Minibinder design against a CopG family protein

The target is a CopG family ribbon-helix-helix protein, or possibly one domain of it, from unclassified Candidatus Micrarchaeota.

Target sequence: MKDTTYIHLPGMVREKAEMLVDAGIYGNLSELIREAVRQYIEMQKISNIDLAVELYKREKVSLGRAAAIAGVPYDEMLSILYLRGVQPKFEPSSKKEAEKELETAKRLLQ

Starting binder sequence: SNMTPEEKKRKREELKKIALGIVDDIQRGFDELNKGNLSEKTEEEIFKMIQALLQILFMIIIMIIALQ

Folding the sequences together gives this model.
């Protein structure tokens, strides 16, 4: 069920937002607000990705934990590390850890 | 990349076949470890082989992802 949300913009902020709409940069105020919220949410995801990559590079987290921190699937985290020039290491320290890595690989190949 | 979509698909399929063979090899290594009739040194050697195969396996998976 959809509900209408009412947002009050302070005068100076509203005035500037209306100028952007009047200039044709956005089609209307609602469009501007939706786009700003979308961009803010996307920036938060990028921040979590940057954190995840840095923690992984410093060997503070596993690849699976990095994916969870970044909020992305495991295969997407592999792509992110590849694009960032970070070489993943797959060096399980125990038989149990190695079995888990094999199951992950099998799932990615499905 | 200078590969066509069709060449990328064919290469991904070839890489997947290789990867599945490595999965099989790793599983056979685990089967040997699970029998429990090996010396400690031999078990260590099999585990090191499994580690190496896992590294190769994930490198192939990364190559498949890069060809998408």
């Amino acid at each position: 069920m959809k509900d209408t949300t009412y947002i009050h913009l302070p005068g100076m902020v509203r005035e500037k937002a209306e100028m952007l709409v009047d200039a044709g940069i956005y089609g209307n105020l609602s469009e501007l607000i939706r786009e700003a919220v979308r961009q803010y949410i996307e920036m938060q995801k990028i921040s979590n990705i940057d954190l995840a990559v840095e923690l992984y590079k410093r060997e503070k987290v596993s690849l699976g934990r990095a994916a969870a921190i970044a909020g992305v699937p495991y295969d997407e985290m592999l792509s992110i590390l590849y694009l960032r020039g970070v070489q993943p290491k797959f060096e399980p320290s125990s038989k149990k850890e190695a079995e888990k890595e094999l199951e992950t690989a099998k799932r990615l190949l499905q | 990349s200078n590969m066509t979509p069709e060449e990328k698909k064919r290469k991904r399929e070839e890489l997947k076949k290789i990867a599945l063979g490595i999965v099989d090899d790793i599983q056979r290594g685990f089967d040997e470890l699970n029998k429990g009739n090996l010396s400690e040194k031999t078990e260590e050697e099999i585990f090191k082989m499994i580690q190496a195969l896992l590294q190769i396996l994930f490198m192939i998976i990364i190559m498949i992802i890069a060809l998408q």

All structures and binding effects described here are computer predictions, not laboratory measurements.

1. Binder L33, in the first helix, has no stable contact with the target. What does an acidic side chain, L33E, do there? Prediction: The replacement is harmless. E33 only grazes target K95, perhaps too little for their opposite charges to matter, while binder I65 picks up target S79. The starting design remains the reference against which variants are compared.

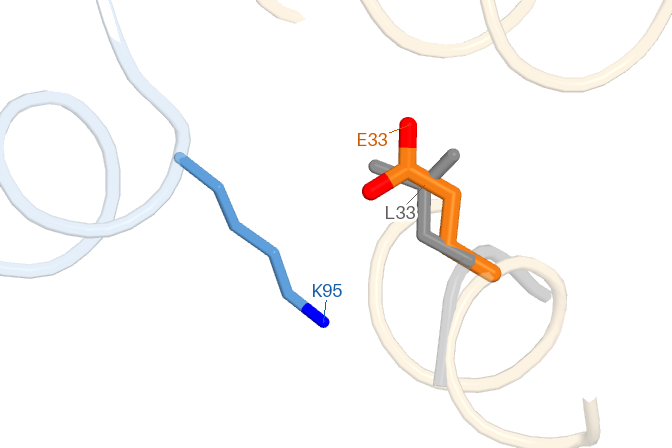
L33E is shown with target K95, with the old side chain in gray, the new one in orange and target residues in blue. Here and below, any dashes link polar atoms that lie close in one sampled model; the discussion ignores those that don't recur across predictions.

2. Binder A19, in the first helix, rests against target L109, and F47, in the second, lies along target S93, S94 and K95. How do A19K and F47L fare together? Prediction: The variant ranks far lower, and its position on the target is uncertain. A long, charged lysine may fit poorly beside L109, or leucine may cover less than the ring does.

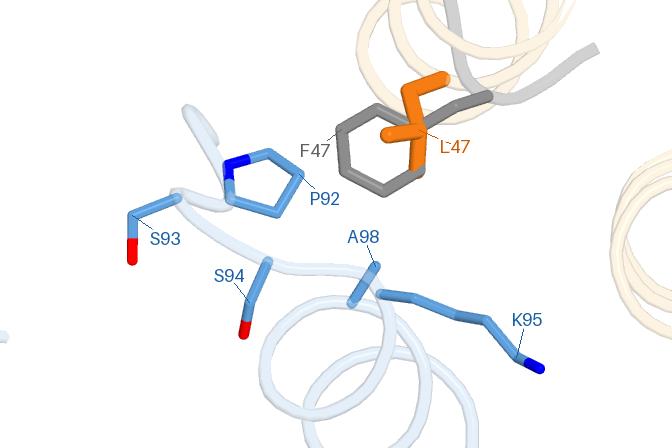
F47L is shown with target P92, S93, S94, K95 and A98.

3. Binder K16, in the first helix, leans on target L109 and hydrogen-bonds to its backbone. Can arginine do the same job in K16R? Prediction: The ranking is essentially unchanged, and the reference stays. R16 loses the packing but keeps the hydrogen bond, suggesting that either long, basic donor will serve.

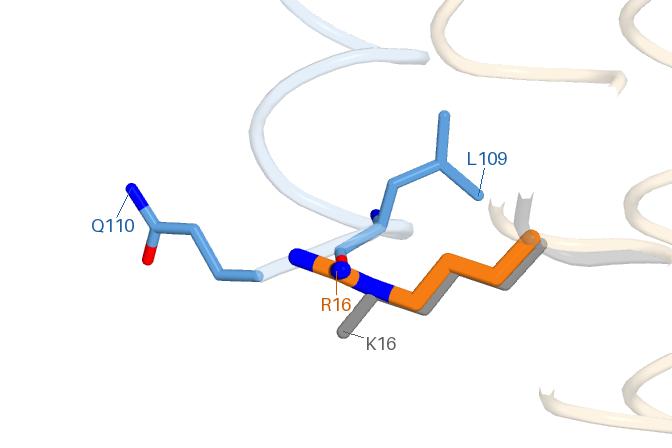
K16R is shown with target L109 and Q110.

4. Binder K16 bonds to target L109, while Q55, in the second helix, brushes target F90 and E91. What follows from K16P with Q55I? Prediction: The modelled interface deteriorates sharply, leaving no reliable placement. Proline cannot donate the hydrogen bond and tends to disrupt helices, though the loss of the polar glutamine could also contribute.

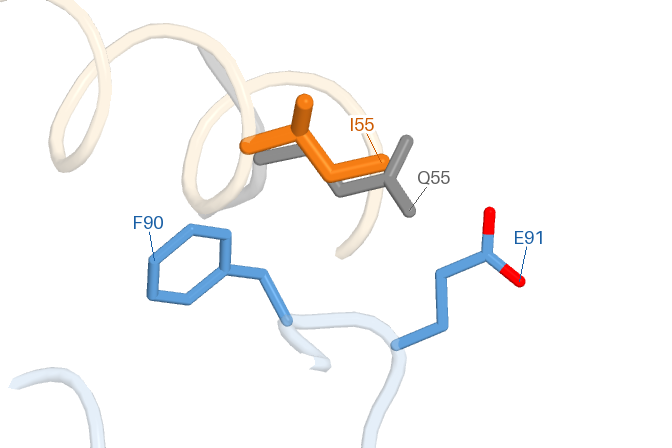
Q55I is shown with target F90 and E91.

5. Binder V23, in the first helix, sits against target L102 and K106. What if V23A shortens it? Prediction: The variant ranks about level with the reference, which is retained. A23 keeps only a faint contact with L102, but binder Q27 gains a hydrogen bond to K106 that may compensate.

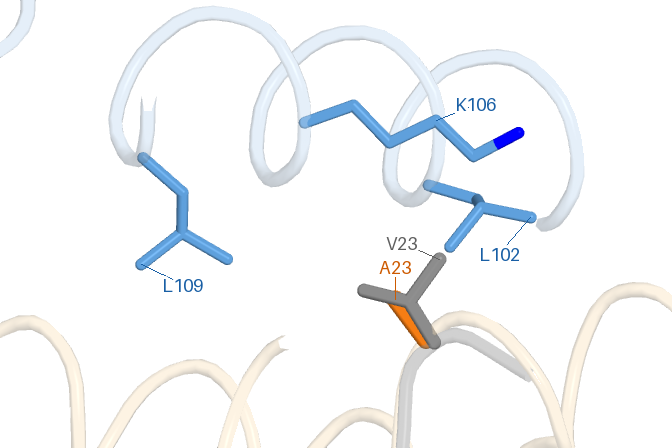
V23A is shown with target L102, K106 and L109.

6. Binder F30, in the first helix, covers target K95, A98, E99 and L102, and Q55 skims the target loop at F90 and E91. How does the pair F30Y and Q55F compare? Prediction: It is very harmful, and the complex cannot be modelled with confidence. The added hydroxyl may lack a partner, or the new ring at 55 may crowd the loop.

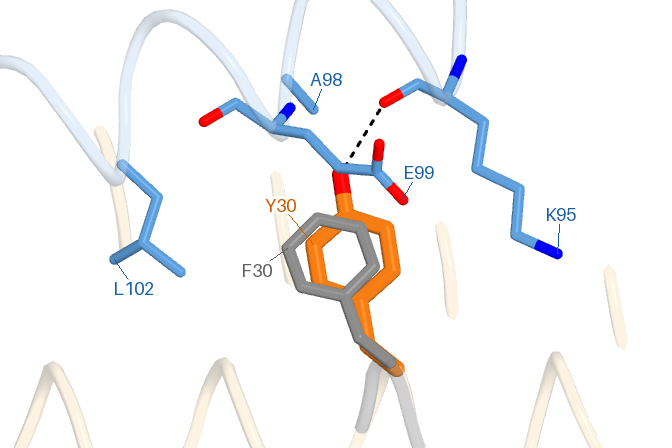
F30Y is shown with target K95, A98, E99 and L102.

7. Binder F47 meets target S93 to K95, and F58, further along the second helix, contacts target F90, E101, T104 and A105. What comes of exchanging both rings, with F47L and F58T? Prediction: The variant ranks lower, with no dependable binding geometry. Small, polar threonine plausibly leaves hydrophobic surface uncovered, but F47L also appears in variant 2 and may share responsibility.

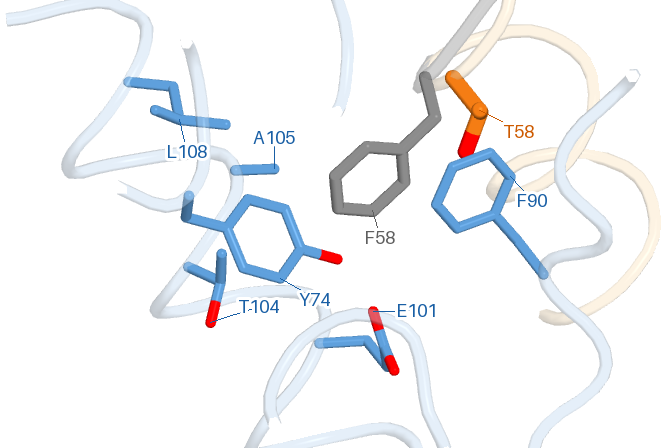
F58T, overlaid on the reference pose, is shown with target Y74, F90, E101, T104, A105 and L108.

8. Binder I61, in the second helix, nestles among target A105, L108 and L109. How is a larger side chain, I61Y, received? Prediction: The modelled interface deteriorates. Y61 still touches L108 but trades A105 and L109 for target D75 and L78. This nonpolar patch seems to suit a compact aliphatic side chain better than a bulky ring with a polar tip.

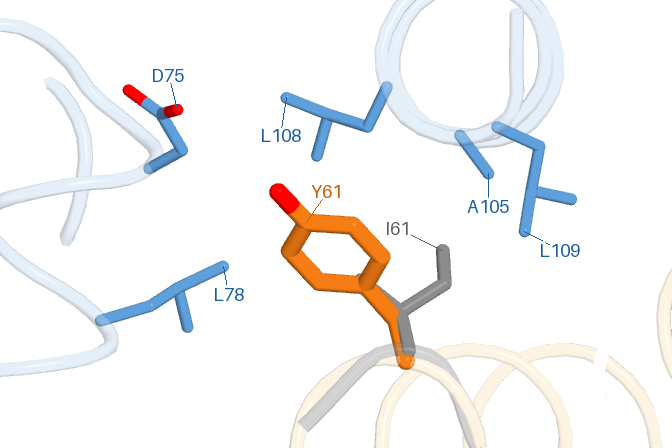
I61Y is shown with target D75, L78, A105, L108 and L109.

9. Binder F30 spans target K95, A98, E99 and L102, and N34, one turn along, hydrogen-bonds to K95. What is the effect of F30L with N34D? Prediction: The pair is neutral and is not kept. L30 retains only E99, and binder L54 loses L102. Meanwhile binder L33 reaches K95, and D34 forms a salt bridge with it, though close to the like-charged E99. Gains and losses may cancel.

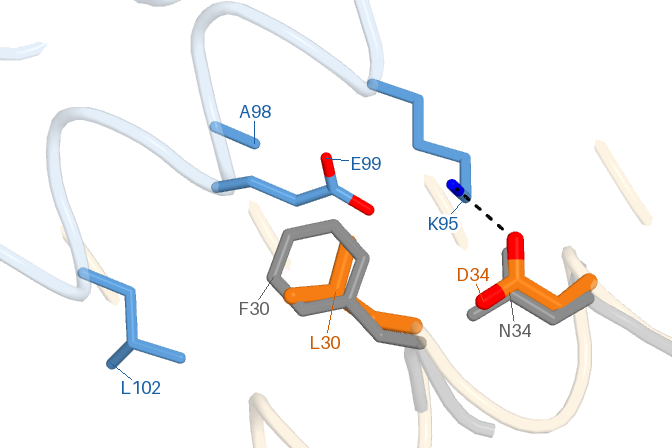
F30L and N34D are shown with target K95, A98, E99 and L102.

10. Binder N34 bonds to target K95, and I61 occupies the patch formed by target A105, L108 and L109. What happens when N34R and I61E introduce charges? Prediction: The ranking falls steeply, and no trustworthy pose emerges. Arginine could repel K95, and glutamate would be costly to bury among leucines; either might be enough.

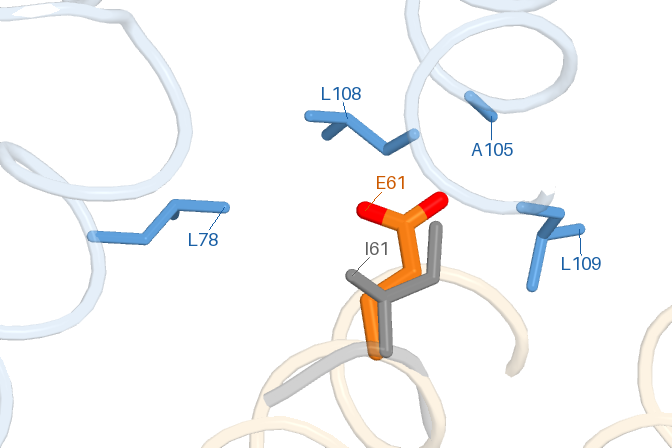
I61E, overlaid on the reference pose, is shown with target L78, A105, L108 and L109.

11. Binder Q55 lightly touches target F90 and E91, while F58 lies against F90, E101, T104 and A105. Where do Q55N and F58K leave the design? Prediction: Far below the reference, with its placement unresolved. Lysine probably brings charge into a site that prefers a hydrophobe, although the shorter amide at 55 may matter too.

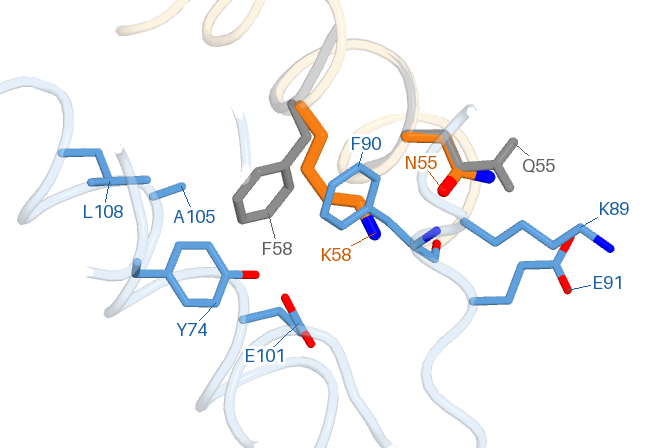
F58K and Q55N, overlaid on the reference pose, are shown with target Y74, K89, F90, E91, E101, A105 and L108.

12. Binder F58 contacts target F90, E101, T104 and A105, and A66, near the end of the second helix, touches target Y82. What do two leucines, F58L and A66L, bring? Prediction: The modelled interface improves, and this variant becomes the reference. L58 now meets target L78, P88, K89 and F90, L66 reaches both Y82 and L83, and binder L54 gains F90. Closer hydrophobic packing is a likely explanation, but neither replacement can be credited alone.

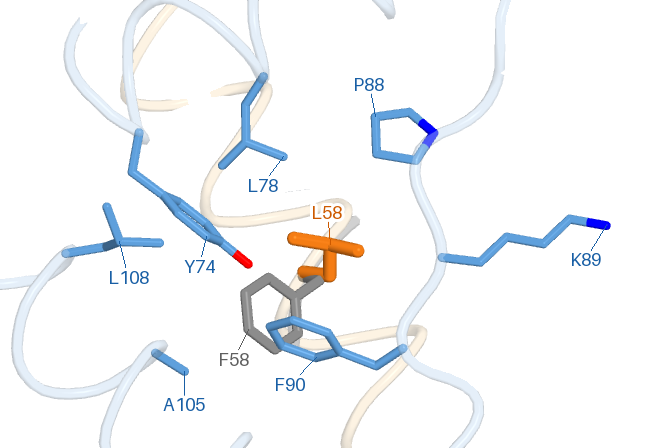
F58L is shown with target Y74, L78, P88, K89, F90, A105 and L108.

13. Binder L58 fits between target L78 and the P88 to F90 loop, while I64, in the same helix, grazes target L109. What results from L58A with I64L? Prediction: The variant ranks much lower. L64 remains marginal, and A58 touches only target Y82. Binder Q55 and I62 shift from target P88 to Q87, I62 also loses L78, and F47 gains target A98. Alanine may be too small to hold the loop in place.

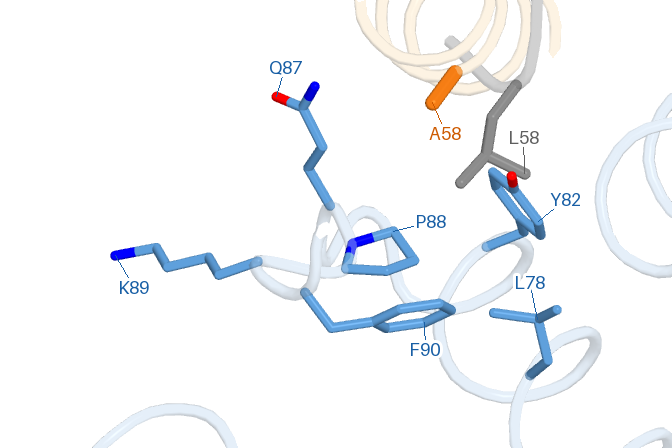
L58A is shown with target L78, Y82, Q87, P88, K89 and F90.

14. Binder I62, in the second helix, sits among target L78, Y82 and P88, and I64 just reaches target L109. How do the aromatic replacements I62F and I64F perform? Prediction: They are strongly harmful together. F64 settles against L109, but F62 loses P88, binder I65 loses L78, and binder L66 loses target L83. The extra bulk may push neighbouring side chains off the target.

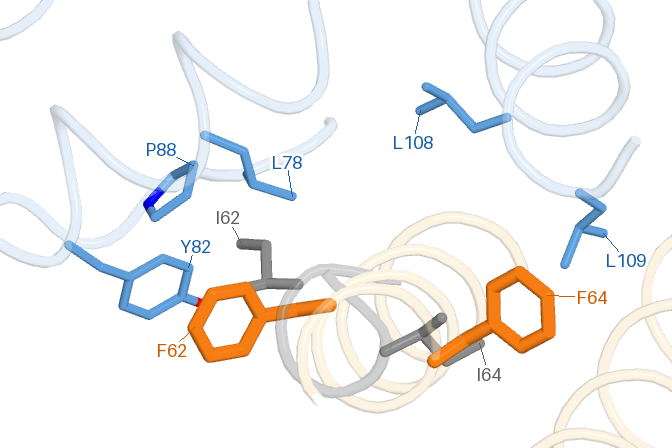
I62F and I64F are shown with target L78, Y82, P88, L108 and L109.

15. Neither binder L33, in the first helix, nor A52, in the second, makes a lasting target contact. What do L33E and A52E do in combination? Prediction: The variant ranks higher and takes over as the reference. E33 only brushes target K95, E52 stays clear of the target, and binder F47 loses K95, so the contacts do not explain the gain. L33E alone is neutral in variant 1, but that different background leaves the credit uncertain.

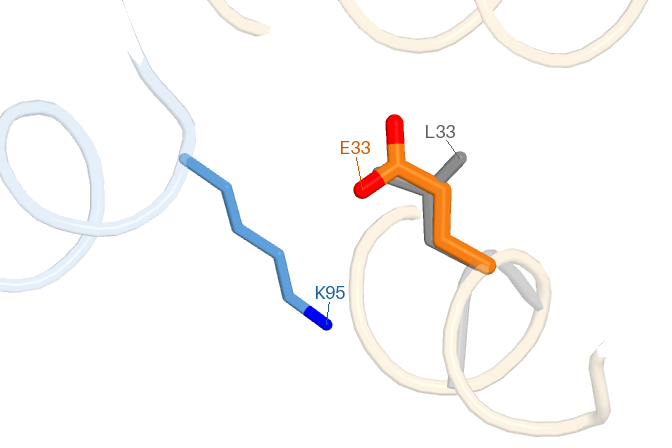
L33E is shown with target K95.

16. Binder M59, in the second helix, rests on Q87 in the target loop. What does M59D change? Prediction: The replacement is helpful and is carried forward. D59 has only a glancing contact with Q87, so no new interaction accounts for the result. A short, polar side chain may simply suit this edge of the interface better.

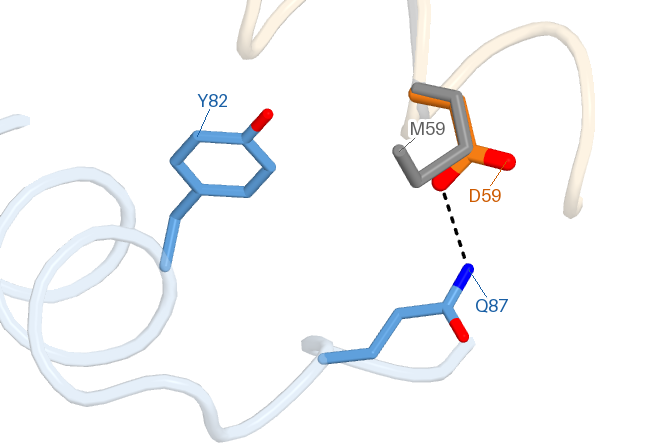
M59D is shown with target Y82 and Q87.

The best design overall is variant 16, which carries L33E, A52E, F58L, M59D and A66L. It ranks far above the starting design, and its interface is predicted with confidence.

Final binder sequence: SNMTPEEKKRKREELKKIALGIVDDIQRGFDEENKGNLSEKTEEEIFKMIQELLQILLDIIIMIILLQ

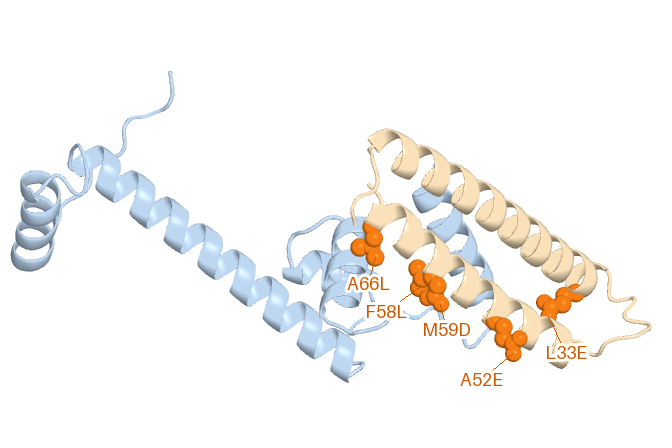
The whole final complex is shown with the target in pale blue, the binder in pale orange and the side chains that differ from the start as orange spheres.

What does this target want from a binder? The predictions favor a second helix with a medium-sized aliphatic face. Binder L54, L57 and I61 follow the target helix from A98 to L109, L58 and I62 bridge target L78 and the loop around P88, and I65 and L66 cover the target helix from D75 to L83. Binder F47 lies along target S93 and S94, while the amides of Q51 and Q55 hydrogen-bond to the target backbone at P92, P88 and F90.

On the binder's first helix, A19, V23, I26 and F30 supply nonpolar cover, chiefly for target L102 and L109. They are flanked by a basic donor at 16 for the L109 backbone and a partner for target K95 at 34. Alanine is tolerated at 23, as is leucine at 30 together with aspartate at 34. Acidic residues are accommodated at the peripheral positions 33, 52 and 59.

The clearest thing to avoid is tyrosine at binder position 61. On the weaker evidence of paired replacements, the predictions also disfavor charge at 19 or 61, small or charged residues at 58, rings at 62 and 64 together, proline at 16, arginine at 34, tyrosine at 30, and giving up F47 or Q55.